A nanobody against an MqsR family toxin

The starting design is a nanobody that sits against a short helix of a bacterial MqsR family toxin, part of a type II toxin-antitoxin system. All structures and binding changes here are computed, not measured.

Target: MEKRPPHCKLAVVKSLLAAGKVRATVSALAGGAALGFGFEEIVGVIAALAPRDFYKSMTTHADHRIWQDVYRPKTPAGDVYLKLTVIDDVLIVSFKER

Starting design: QVQLVESGGGLVQAGGSLRLSCAASGITFSINAMGWYRQAPGKERELVAGILTSGSPTYYADSVKGRFTISRDNAKNTVYLQMNSLKPEDTAVYYCAANERSNPDKEYWGQGTQVTVSS

Backbone model:
Amino acid sequence: MEKRPPHCKLAVVKSLLAAGKVRATVSALAGGAALGFGFEEIVGVIAALAPRDFYKSMTTHADHRIWQDVYRPKTPAGDVYLKLTVIDDVLIVSFKER
Amino acid sequence: QVQLVESGGGLVQAGGSLRLSCAASGITFSINAMGWYRQAPGKERELVAGILTSGSPTYYADSVKGRFTISRDNAKNTVYLQMNSLKPEDTAVYYCAANERSNPDKEYWGQGTQVTVSS
Repeated sequence: MEKRPPHCKLAVVKSLLAAGKVRATVSALAGGAALGFGFEEIVGVIAALAPRDFYKSMTTHADHRIWQDVYRPKTPAGDVYLKLTVIDDVLIVSFKER
Repeated sequence: QVQLVESGGGLVQAGGSLRLSCAASGITFSINAMGWYRQAPGKERELVAGILTSGSPTYYADSVKGRFTISRDNAKNTVYLQMNSLKPEDTAVYYCAANERSNPDKEYWGQGTQVTVSS
């Protein structure tokens, strides 16, 4: 299932980052490393997101109640596909070359 | 098909050590990275440590830095988590996970192994 507006407002995402409430999956860290980005660099990309970078929100295949926001920012390593979800903190689900 | 087989969990006193192992079988060169997650009762699953197939660690959670070490034995296609100076808050089910190179968003998971740290 997909929708156009972000499931979590970007301002909320950024406030959670500032509070250090952010974590990543193995997949996101591996994708970041392939582009030369460590965890802190990935967090920096999210901190610099603008509303124009938003692409779509989508549900997971396993649970249609869980929404993930997809952003496609330009970075020093090129165009990136970034997927995140917010529960109590920001979970970086995917970070890879677009 | 990738299969992940975990071992090494158990009951240990606070301050003690355990070494978890995760043997990957199947198409091992299709794996890009491996890691250890944990989940305590009533809490969300969290990534504890990650490592690339090259042997380079990618991540340690702040709560385990300096105490836990992730490593890889290339000859055995096995990833380890050495857990030192264990604390009761480390009590959780520990899961091995791996991501697929051809589909980087897809993760494979082990069955989990219980680690219990008594005070």

Numbering runs sequentially along each chain, without an antibody scheme. The binder's framework residues Y37 and L47 rest on V26 of the target helix, while E44 and R45 meet target R23. In CDR2, L52 touches target A33, and Y59 lies against target L29 and F39. In CDR3, N99, P104 and E107 gather around target S27, and D105 reaches target S94 and K96 on a strand. Every replacement is made in the binder and compared with the working design, the best so far.

1. Does G35Y send predicted binding up, down or leave it flat? Down, sharply. G35 in CDR1 only grazes target V26, and with tyrosine the model finds no reliable placement for the binder. There is probably too little room here for a ring. The starting design stays.

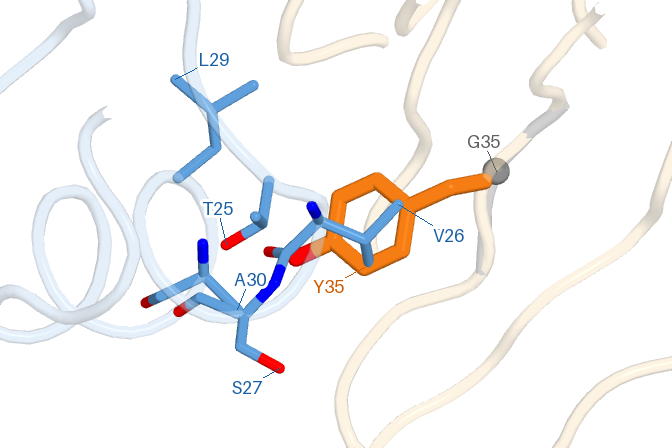
G35Y is superimposed on the earlier pose near target V26, S27 and L29, with the old residue gray, the new one orange and the target blue. Here and below, any dashes link polar atoms that lie close in one sampled model; some don't hold up in repeat predictions, and the text doesn't count them.

2. Could you tell me whether N99D with E100R improves affinity? Yes, predicted affinity improves. N99 rests against target S27, and D99 keeps that contact while adding a hydrogen bond, as a carboxylate readily does with a serine. Position 100, also in CDR3, has no lasting target contact before or after. The new bond may help, but neither replacement is tested alone. Both enter the working design.

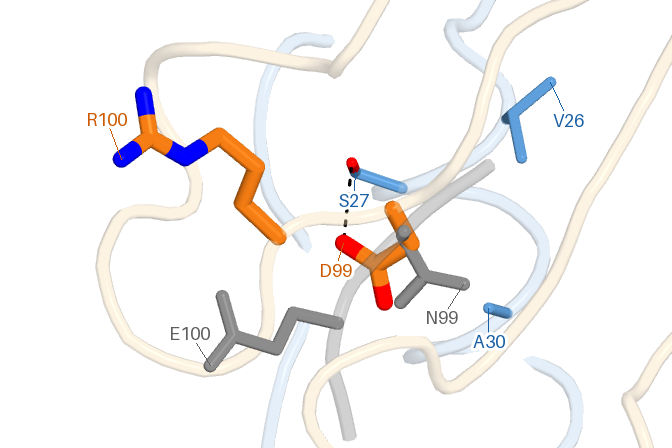
N99D and E100R are shown with target V26, S27 and A30.

3. With A33D and E107W, would the binder hold on more firmly? No, far less firmly in the prediction, and no dependable pose emerges. The binder's A33 in CDR1 lightly touches target V26 and A30, a nonpolar spot that may not suit a charge. E107 hydrogen-bonds to the target backbone at V26 and S27 and to the S27 side chain, a pattern tryptophan cannot copy. Either could be responsible, and neither is kept.

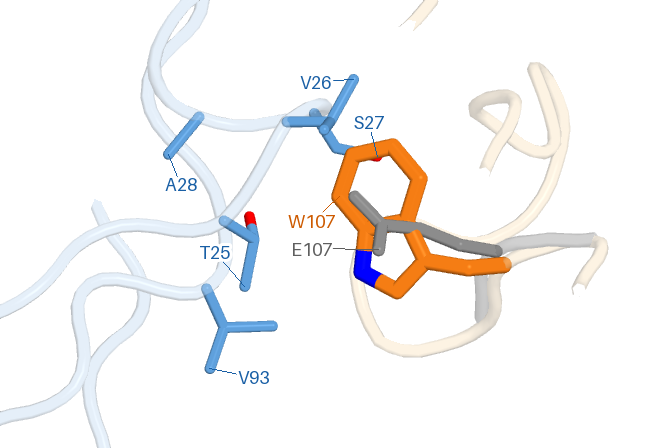
E107W is overlaid on the earlier pose beside target T25, V26 and S27.

4. Up, down or flat for T58G? Down, by prediction. T58 in CDR2 skims target L29 and A33. Glycine keeps only a faint touch on A33, and the binder sits differently. Such slight contacts explain little, though a more flexible loop might contribute. Threonine stays.

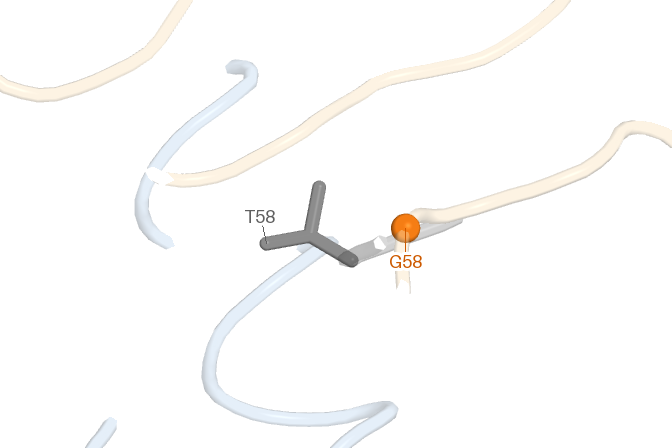
T58G is shown with the old binder placed on the new pose and no target residue close enough to draw.

5. Do Y59W and P104Y together improve affinity? No, predicted affinity drops steeply, and the model cannot settle on a pose. Y59 had lain against target L29 and F39, while P104 had brushed target S27, V93, S94 and K96. Both side chains grow, so crowding is plausible at either site. The pair is dropped.

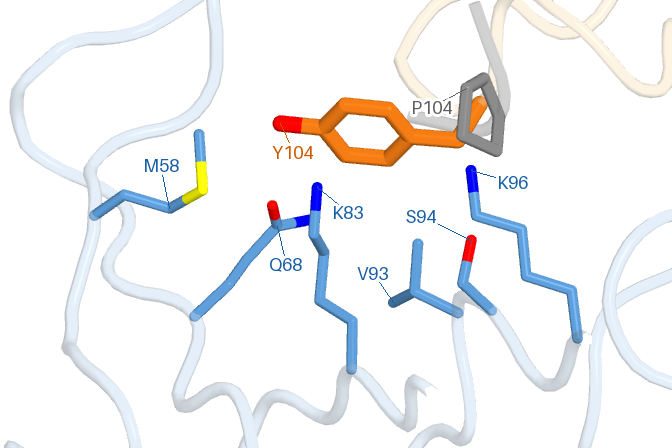
P104Y is overlaid on the earlier pose near target K83, V93, S94 and K96.

6. Would P104I alone give a firmer hold? No, the modelled hold is much weaker. Proline's light contacts around target S27 and K96 give way to isoleucine nestling against target T85, L91 and V93, with the binder in another pose. In this sequence, the new nonpolar contacts apparently do not make up for the shift. The working design is unchanged.

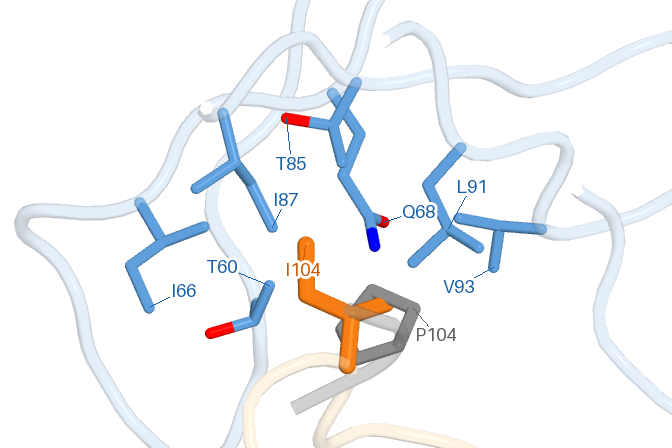
P104I is shown near target T85, L91 and V93, with the old binder placed on the new pose.

7. Which way does binding go with G35H and Y59F? Far down in the model, with no convincing pose. Histidine puts a ring where glycine just reached target V26. Phenylalanine retains the ring that met target L29 and F39, losing only a hydroxyl. Given G35Y, position 35 is the likelier cause, though this mutant cannot separate them. Neither is kept.

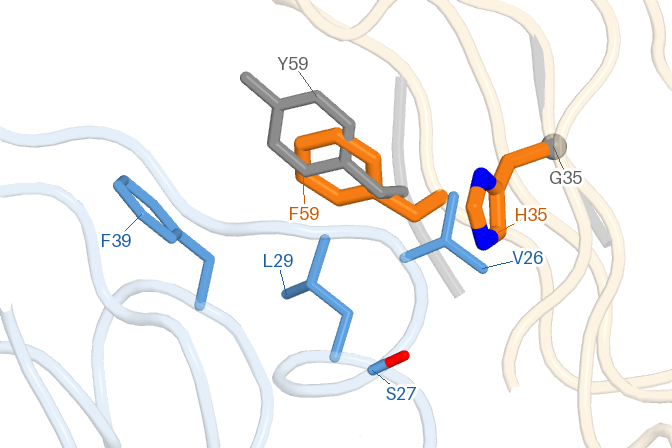
G35H and Y59F are superimposed on the earlier pose with target V26, L29 and F39.

8. Can you say whether T58M improves affinity? Yes, computed affinity rises. Where threonine only skimmed target L29 and A33, methionine settles against target V26, L29 and A30. A long, flexible, nonpolar side chain seems to reach a helix face that threonine and glycine leave largely uncovered. M58 joins the working design.

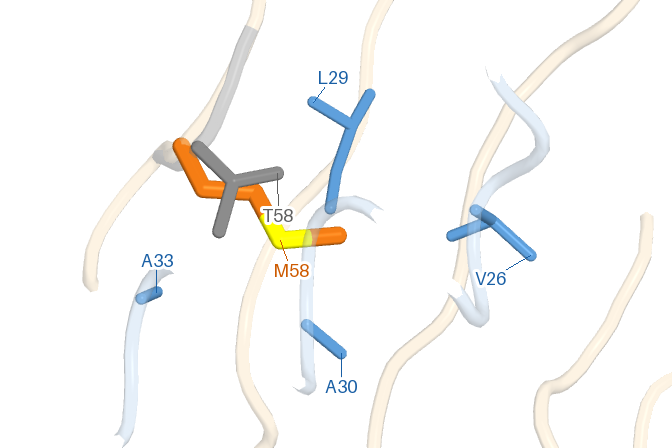
T58M is shown beside target V26, L29, A30 and A33.

9. Would the binder grip more firmly with D99N and P104I? Yes, more firmly, the model predicts. Back as asparagine, residue 99 loses its hydrogen bond to target S27 and only brushes S27 and A30. Proline had rested on target S27 and V93, whereas I104 makes a backbone hydrogen bond to S27 and leans on target K96. D105 regains its bonds to target S94 and K96, and E107 its bond to the V26 backbone. P104I fared badly alongside T58 and D99, so its effect appears to depend on the surrounding sequence. Both replacements are carried forward.

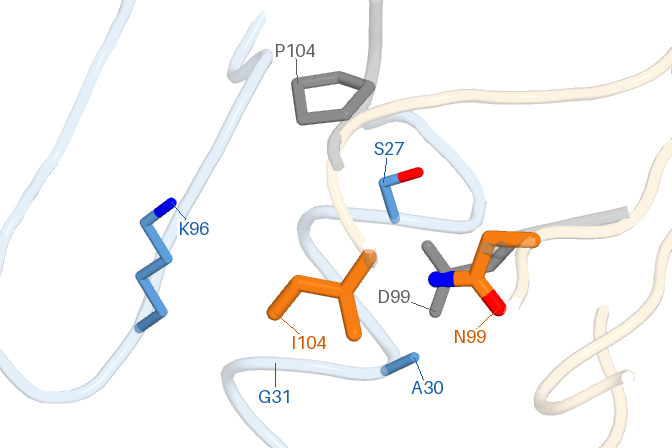
D99N and P104I are shown near target S27, A30 and K96, with the old binder placed on the new pose.

10. Up, down or flat with G35P and Y59R? Predicted binding goes far down, and no pose is trustworthy. Proline may distort the backbone next to target V26, while arginine brings a charge to the nonpolar target L29 and F39. The two effects cannot be told apart, and both replacements are discarded.

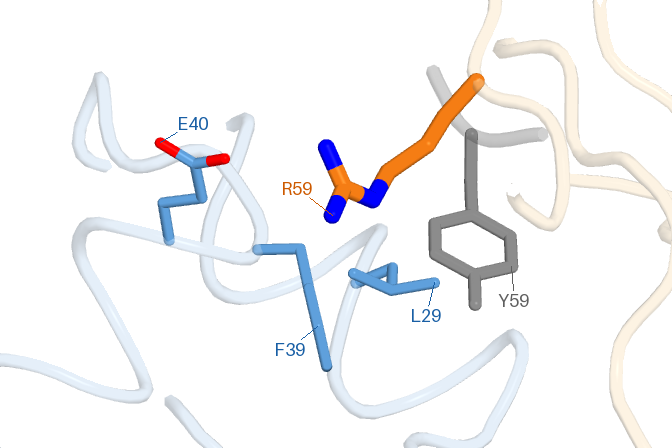
Y59R is overlaid on the earlier pose with target L29, F39 and E40.

11. Does pairing L52F with I104P improve affinity? No, modelled affinity falls a long way. F52 keeps leucine's contact with target A33 and adds A30. P104 keeps the backbone bond to target S27 but loses isoleucine's contact with K96. That loss may matter, or the ring may fit awkwardly, but the contacts do not explain so large a drop. L52 and I104 remain.

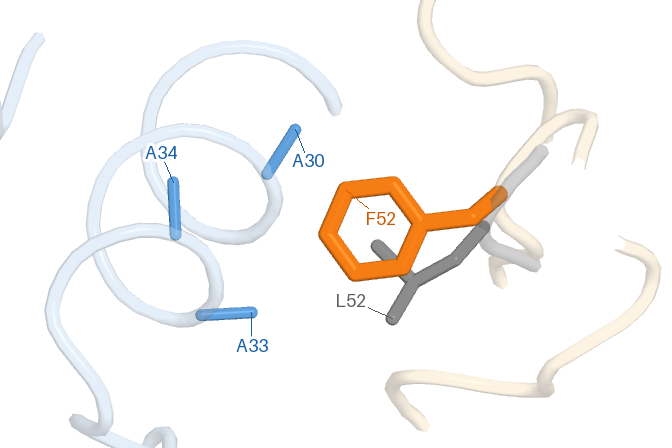
L52F is shown beside target A30, A33 and A34.

12. Would D105L make the hold firmer? No, it is predicted to be far looser, with no reliable pose. D105 hydrogen-bonds to target S94 and forms a salt bridge with target K96. Leucine is similar in size but can do neither, which suggests that this site needs the carboxylate. Aspartate stays.

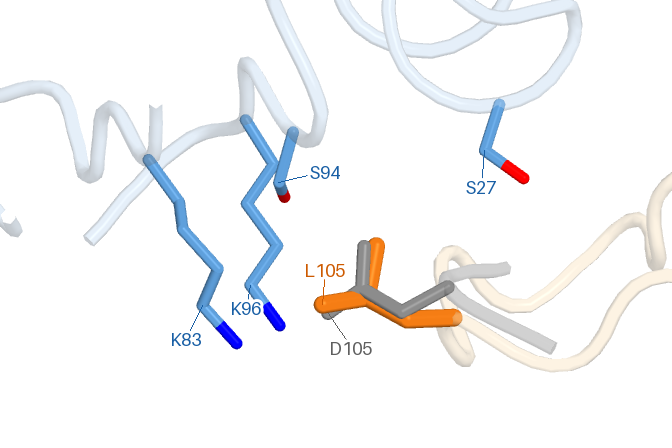
D105L is shown with target K83, S94 and K96.

13. Where does binding go with I104T and E107H? Steeply down, as computed. T104 gives up the backbone bond to target S27 and the contact with K96, and now only grazes S27. H107 still lies against S27 but makes none of glutamate's hydrogen bonds, and D105 loses its salt bridge. Binder N99 gains a bond to S27 and L52 a contact with target A30, apparently too little to compensate. Neither replacement is adopted.

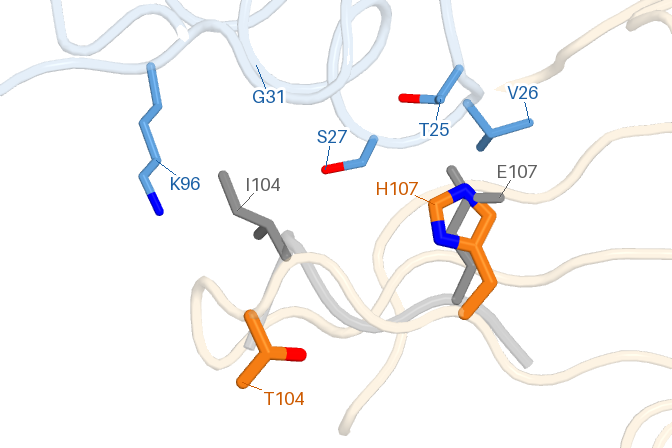
I104T and E107H are shown with target V26, S27 and K96.

14. Is affinity improved by A33V with G35A? No, predicted affinity drops heavily, and the binder's placement becomes uncertain. Binder A33 lightly touches target V26 and A30, and G35 just reaches V26. Even these small enlargements may overfill the space between CDR1 and the helix, though either alone could be the cause. Both are left behind.

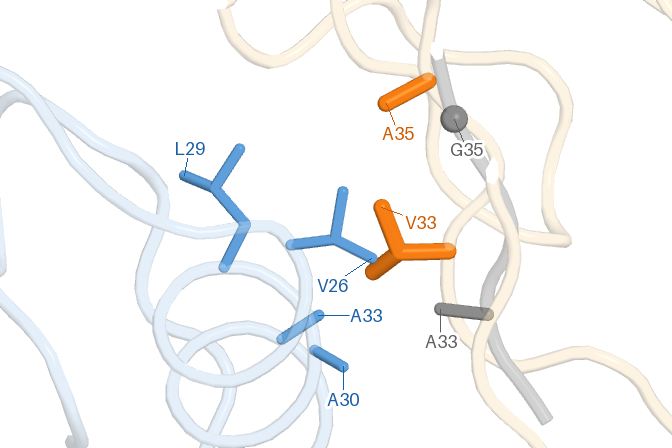
A33V and G35A are shown near target V26, L29 and A30.

15. With I104A and E107S, would the binder cling more firmly? No, much less firmly in the model. A104 retains the backbone bond to target S27 but no longer touches K96. S107 hydrogen-bonds to S27 but loses glutamate's bonds to the target backbone. Both side chains may simply be too short, and new bonds from N99 to target S27 and from D105 to target K83 do not rescue the mutant. The working design stands.

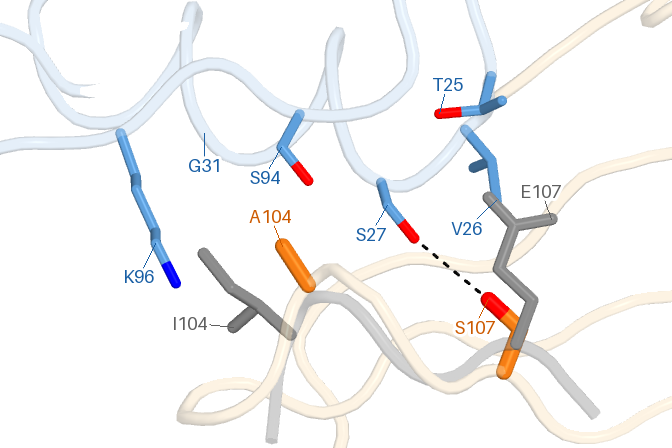
I104A and E107S are shown with target V26, S27 and K96.

16. Up, down or flat for E107D? Down, the model predicts. Aspartate keeps the charge and a hydrogen bond to target S27, but loses the backbone bonds at V26 and S27, while binder N99 picks up a bond to S27. Glutamate's extra carbon probably lets it reach the start of the helix, where exposed backbone NH groups welcome a carboxylate. E107 stays.

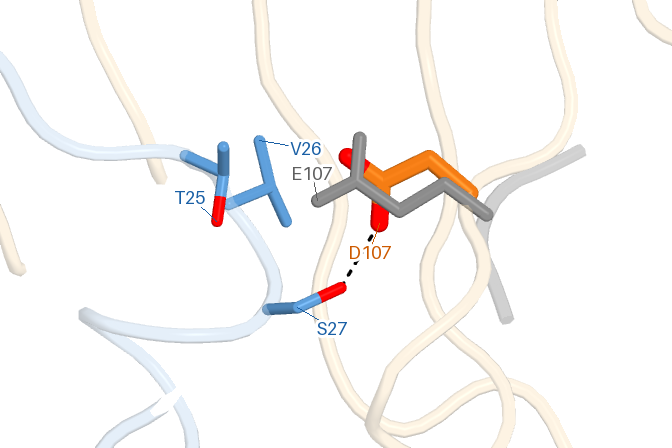
E107D is shown beside target T25, V26 and S27.

The best design comes from mutant 9 and differs from the start by T58M, E100R and P104I. It is predicted to bind far better, with a confidently modelled interface.

Final design: QVQLVESGGGLVQAGGSLRLSCAASGITFSINAMGWYRQAPGKERELVAGILTSGSPMYYADSVKGRFTISRDNAKNTVYLQMNSLKPEDTAVYYCAANRRSNIDKEYWGQGTQVTVSS

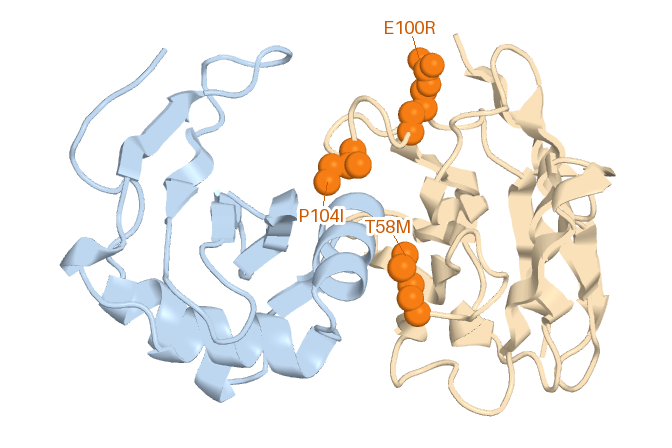
The whole final complex is shown with the target pale blue, the binder pale orange and the changed side chains as orange spheres.

The predictions favor a binder that covers the target's nonpolar helix face and anchors CDR3 with two carboxylates. Binder Y37, L47, L52 and Y59 supply aromatic and aliphatic cover over target V26, L29, A33 and F39, and a long nonpolar side chain such as methionine at 58 adds to it. R45 holds target R23 through a backbone bond. Glutamate is preferred at 107 for the backbone of target V26 and S27, and aspartate at 105 for target S94 and K96. Isoleucine at 104 is favored in the company of M58 and N99, while R100 has no clear interface role.

The predictions argue against a ring at 35, glycine at 58, a shorter side chain at 107 or a nonpolar one at 105. Keeping A33 and G35 small and leaving L52 and Y59 alone also looks safest, although most of that evidence comes from paired replacements.